The target is a STAS/SEC14 domain-containing protein from Comamonadaceae: MTASLHFTHGPSFSVVEVTALAFLEDAEPALLEIAQRTRETGTRRLLINLVDVVGTFGPEQHHAIGLMAYRHLSHLEKVASLVPPDKLTRVSEAAARSQGMELRVFTQLMDALDWLVK

The starting binder is an antibody Fv: VH: QVQLQESGPGLVKPSETLSLTCTVSGGDISTSNLAWGWIRQPPGKGLEWIGSIDDSGSTYYNPSLKSRVTISVDTSKNQFSLKMNSMTAADTAVYYCARIKDFEFSLRGVPLGLIIDYWGQGTLVTVSS VL: QSALTQPPSVSGAPGQRVAISCTGSSANDAGGDAVHWYQQLPRTAPKLLIYGIKFRSSGVPDRFSGSQSGTSASLVITGLQPEDEADYFCQSYESNSNFLVFGTGTKVTVL

Numbering runs sequentially along each chain. Binder residues are marked heavy or light; all others are the target's. The site combines a helix bearing Leu109, Met110, Leu113, Asp114 and Val117 with strand residues Val15 and Glu17 and nearby loops. Every structure and binding outcome here is computed, not measured.

## Trial 1

Heavy Lys101 forms a salt bridge with Asp114, heavy Phe103 covers Met110, Leu113 and Val117, and light Tyr51 hydrogen-bonds to Met110's backbone. Is predicted binding better after heavy p.Lys101Glu, heavy p.Phe103Asn and light p.Tyr51Phe, or not?

It is far worse, and no reliable pose emerges. Charge repulsion and lost hydrophobic cover are plausible but inseparable causes.

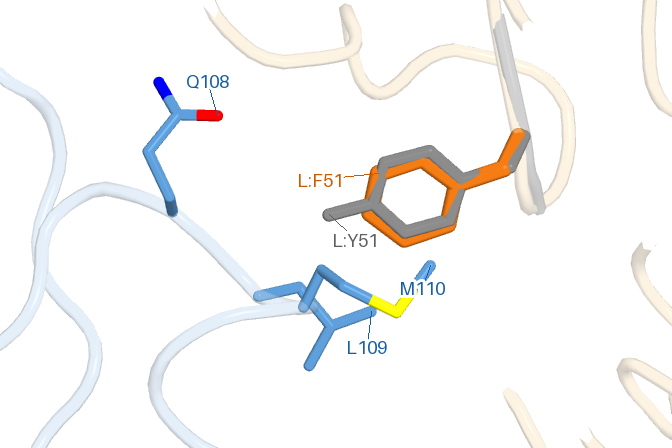
Light p.Tyr51Phe is overlaid on the earlier pose near Leu109 and Met110, with the old side chain gray, the new orange and target residues blue. Each close-up shows one of several predicted models, with close polar atoms joined by dashes; some don't hold up in repeat predictions, and the text doesn't count them.

## Trial 2

Heavy Leu107, light Tyr51 and light Phe55 all rest against Leu109. Are heavy p.Leu107Met, light p.Tyr51Arg and light p.Phe55Met together beneficial, detrimental or neutral?

Strongly detrimental, by prediction. The binder's placement becomes uncertain, so contacts cannot explain why.

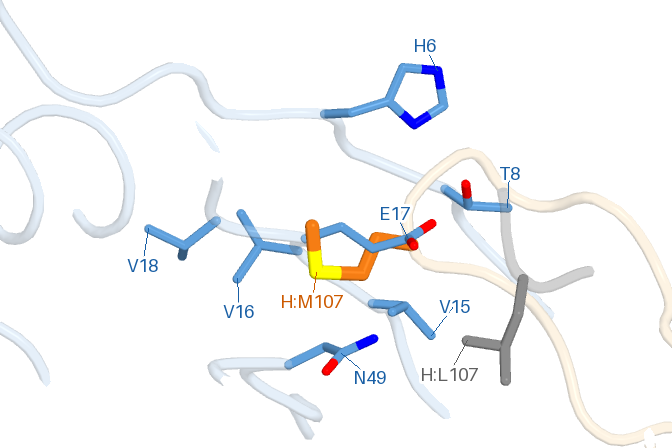
Heavy p.Leu107Met is overlaid on the earlier pose near Val15, Glu17 and Asn49.

## Trial 3

Heavy Lys101 pairs with Asp114, light Tyr51 contacts Leu109 and Met110, and light Ser57 grazes Gln108. Would a variant built with heavy p.Lys101Pro, light p.Tyr51Ser and light p.Ser57Asn beat the baseline, the best design so far?

Probably not; it is predicted to fall short. Heavy Pro101 and light Asn57 only brush the target, while light Ser51 keeps Met110 alone. New contacts elsewhere, including a salt bridge from heavy Arg99 to Asp114, apparently cannot offset the losses.

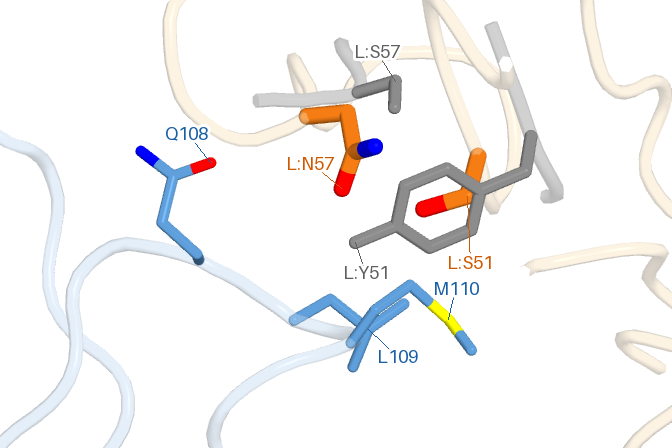
Light p.Tyr51Ser and p.Ser57Asn appear beside Gln108, Leu109 and Met110.

## Trial 4

In CDR-L2, light Phe55 leans on Leu109 and light Ser57 skims Gln108. Hypothetically, would light p.Phe55His and p.Ser57Asp make binding worse or better?

Neither; predicted binding is about the same, and the baseline stays. Both contacts persist, suggesting that another ring can serve against Leu109.

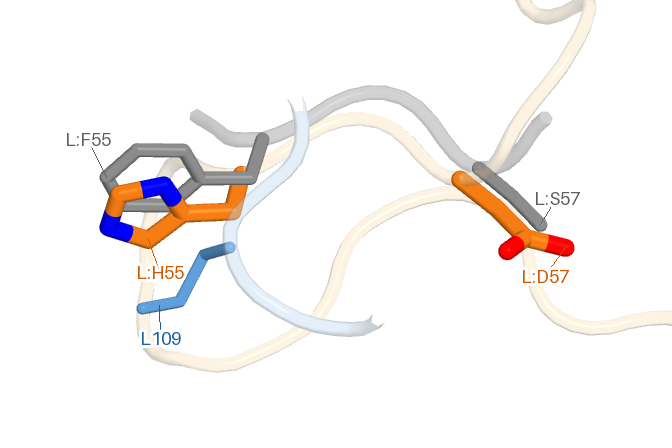
Light p.Phe55His and p.Ser57Asp are shown with Leu109.

## Trial 5

Heavy Leu107 and light Phe55 share Leu109. Is complex formation favoured or disfavoured by heavy p.Leu107Phe with light p.Phe55Leu?

Heavily disfavoured in the model, which finds no convincing pose. Both residues remain hydrophobic, so shape probably matters here.

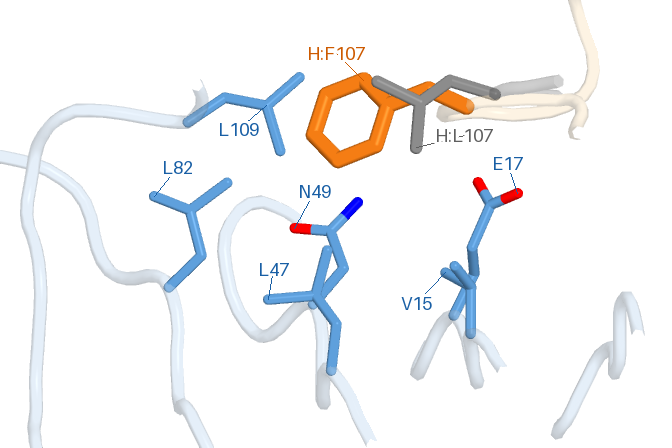
Heavy p.Leu107Phe appears with Val15, Leu47, Asn49 and Leu109.

## Trial 6

Heavy Leu107 reaches Leu109 from CDR-H3. Does heavy p.Leu107Lys alone compromise binding?

Yes, predicted binding weakens. The lysine finds no lasting contact, and although heavy Val110 gains Val15, heavy Arg108 loses its backbone hydrogen bond to Glu17 and its salt bridge to Asp52. A charge at this largely nonpolar spot seems to shift the loop.

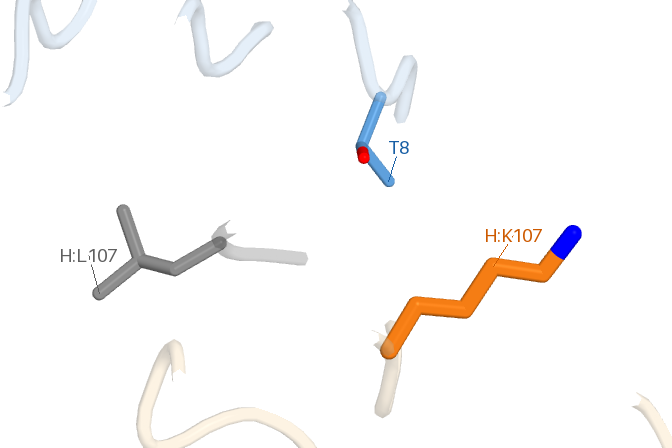
Heavy p.Leu107Lys is shown near Thr8, with the old binder overlaid on the new pose.

## Trial 7

Heavy Arg108 makes salt bridges with Glu17 and Asp52, and its backbone hydrogen-bonds to Glu17. Is binding better after heavy p.Arg108Gly, or not?

Better, the prediction says, and this becomes the baseline. Only the backbone bond survives, so the contacts do not explain the gain. Perhaps glycine lets the loop turn more easily, while the salt bridges scarcely repay the cost of ordering and desolvating arginine.

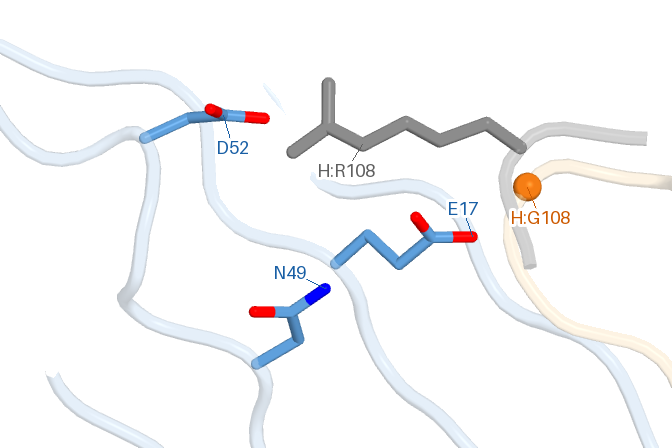
Heavy p.Arg108Gly appears beside Glu17, Asn49 and Asp52.

## Trial 8

Light Lys54 has no stable partner, and light Phe55 touches Leu109. Which word fits light p.Lys54Arg with p.Phe55Tyr: beneficial, detrimental or neutral?

Beneficial, as computed, and both carry forward. Light Arg54 forms a salt bridge with Asp52, and light Tyr55 keeps Leu109 while hydrogen-bonding to Asn49. Heavy Phe103 loses Val117, but either new polar contact could outweigh that.

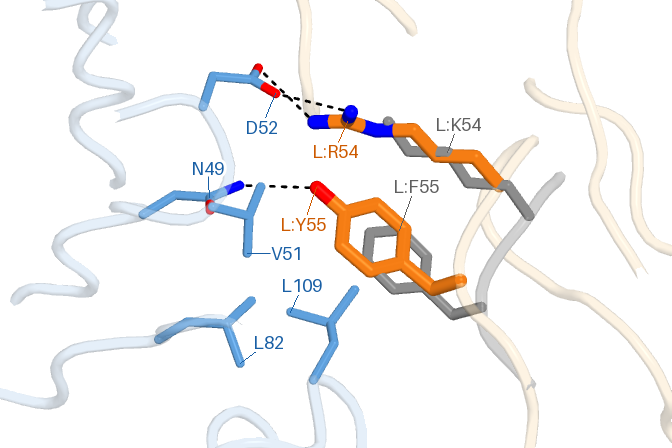
Light p.Phe55Tyr and p.Lys54Arg are shown with Asn49, Asp52 and Leu109.

## Trial 9

Heavy Leu107 now lies against Glu17 and Leu109. If heavy p.Leu107Phe were built as a lone change, would it beat the baseline?

Probably not; it is predicted to fall far short. The ring touches Val15, Leu47, Asn49 and Leu109, but its rigid bulk may fit poorly. Broader contact need not mean a better fit.

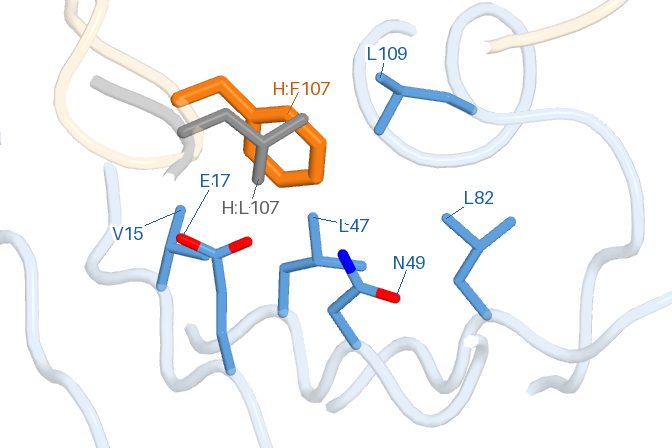
Heavy p.Leu107Phe is drawn among Val15, Leu47, Asn49 and Leu109.

## Trial 10

Heavy Asn33 in CDR-H1 grazes Val117, and heavy Glu104 meets Pro11. Light Tyr51, a framework residue, covers Leu109 and Met110 and bonds to the latter's backbone. Would heavy p.Asn33Tyr, heavy p.Glu104Asp and light p.Tyr51Leu make binding worse or better?

Better in the model, and all three join the baseline. Heavy Tyr33 and heavy Phe103 settle against Val117, heavy Asp104 keeps Pro11, and light Tyr55 gains Leu82. Light Leu51 retains both neighbours without the hydrogen bond. Fuller hydrophobic cover may be responsible, though no single change can take the credit.

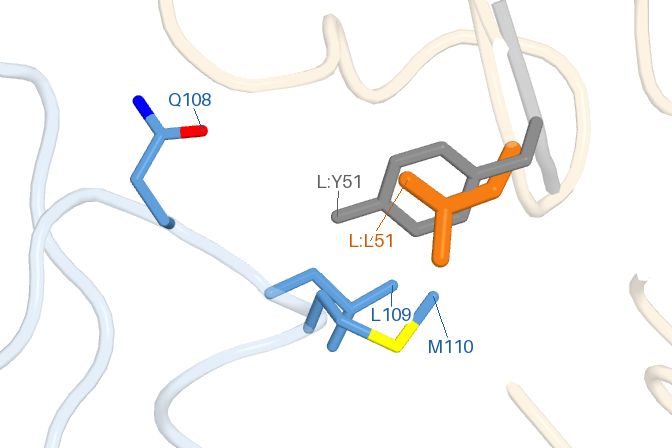
Light p.Tyr51Leu appears beside Gln108, Leu109 and Met110.

## Trial 11

Heavy Leu107 contacts Glu17 and Leu109, light Tyr55 spans Asn49, Val51, Leu82 and Leu109, and light Ser58's backbone bonds to Gln108. Do heavy p.Leu107Gln, light p.Tyr55Asn and light p.Ser58Glu compromise binding?

Yes, severely, by prediction. Heavy Gln107 merely skims the surface and light Asn55 retains only Leu109, while light Glu58 preserves the backbone bond. Lost packing at the first two positions is the likely cost.

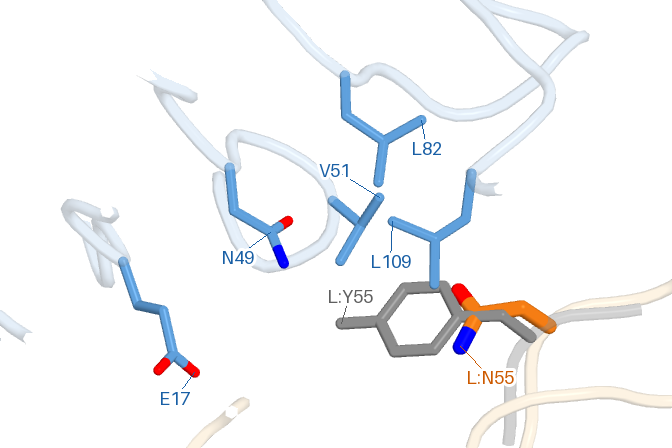
Light p.Tyr55Asn is shown with Asn49, Val51, Leu82 and Leu109.

## Trial 12

Heavy Ser106 brushes Thr8 and Val15, while light Asn96 makes no consistent contact. Is complex formation favoured or disfavoured by heavy p.Ser106Gln with light p.Asn96Gly?

Neither; it is computed to be about the same, so the baseline stands. Heavy Gln106 rests on Thr8 and light Gly96 stays unengaged, suggesting that both positions are peripheral.

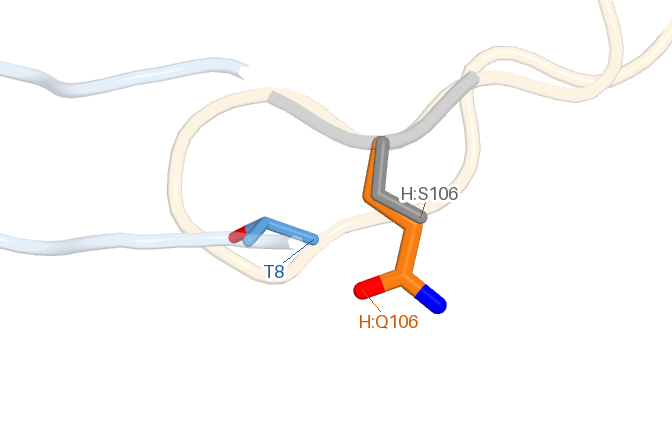
Heavy p.Ser106Gln appears beside Thr8.

## Trial 13

Heavy Phe103 covers Met110, Leu113 and Val117, while light Arg56 and light Ser57 just reach Gln108. Is binding better after heavy p.Phe103Arg, light p.Arg56Tyr and light p.Ser57Thr, or not?

It is predicted to be far worse, with no dependable pose. Placing a charge against the helix's hydrophobic face is the natural suspect, though the light changes may contribute.

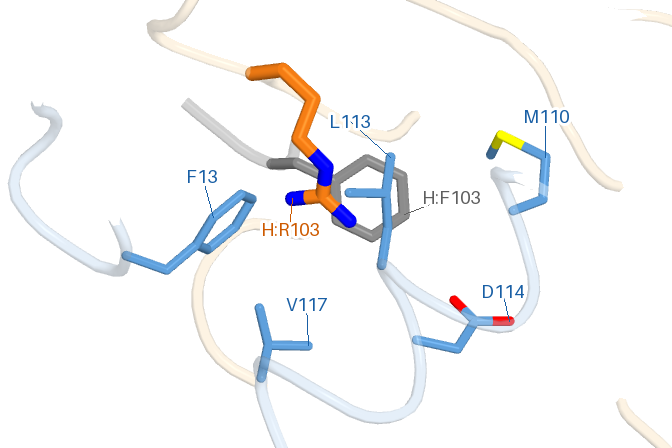
Heavy p.Phe103Arg is shown with Met110, Leu113, Asp114 and Val117.

## Trial 14

Heavy Phe103 covers that same face, heavy Gly108 bonds to Glu17, and heavy Ile115 grazes Met110. Are heavy p.Phe103Leu, p.Gly108Asp and p.Ile115Leu together beneficial, detrimental or neutral?

Detrimental, as modelled. Heavy Leu115 sits against Met110, but heavy Leu103 holds only Leu113. Heavy Asp108 keeps the backbone bond while bringing negative charge near Glu17 and Asp52. Reduced cover and repulsion could both contribute.

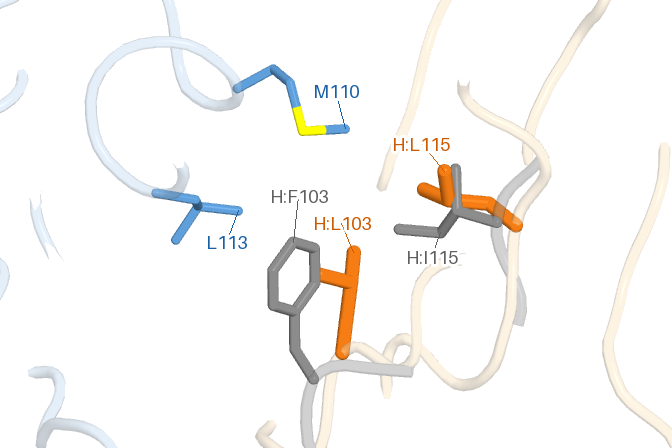
Heavy p.Phe103Leu and p.Ile115Leu appear near Met110 and Leu113, with the old binder overlaid on the new pose.

## What the target wants

The best design comes from trial 10 and carries heavy Tyr33, Asp104 and Gly108 with light Leu51, Arg54 and Tyr55. Its interface is confidently modelled, and its predicted binding is far better than the starting design's.

Its sequence is: VH: QVQLQESGPGLVKPSETLSLTCTVSGGDISTSYLAWGWIRQPPGKGLEWIGSIDDSGSTYYNPSLKSRVTISVDTSKNQFSLKMNSMTAADTAVYYCARIKDFDFSLGGVPLGLIIDYWGQGTLVTVSS VL: QSALTQPPSVSGAPGQRVAISCTGSSANDAGGDAVHWYQQLPRTAPKLLILGIRYRSSGVPDRFSGSQSGTSASLVITGLQPEDEADYFCQSYESNSNFLVFGTGTKVTVL

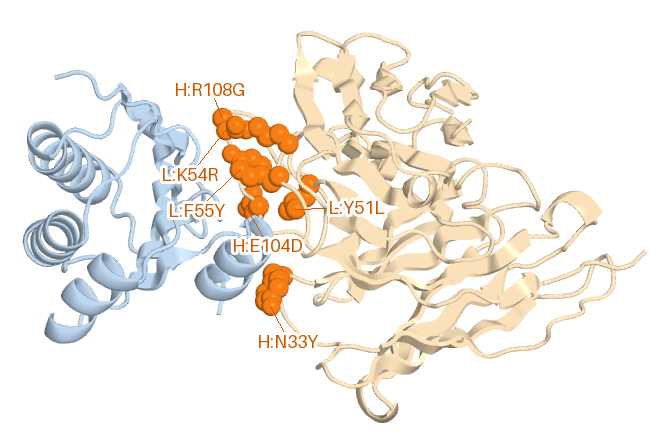
The final complex shows the target in pale blue and the binder in pale orange, with side chains that differ from the start as orange spheres.

The predictions favour hydrophobic cover over the helix and the neighbouring strands. Aromatic rings supply much of it: heavy Phe103 over Met110, Leu113 and Val117, heavy Phe105 over Phe13, Val15, Leu47 and Leu113, and heavy Tyr33 on Val117. Around Leu109, they favour leucines at heavy 107 and light 51, and a tyrosine at light 55 that also bonds to Asn49.

Among the polar contacts, the favoured design pairs heavy Lys101 with Asp114 and light Arg54 with Asp52, and meets Glu17 through the backbone of heavy Gly108, which outperforms arginine there.

The predictions argue most directly against phenylalanine or lysine at heavy 107. On the weaker evidence of combined changes, they also discourage removing the rings at heavy 103 and light 55, or placing acids at heavy 101 and heavy 108, where the target is already acidic.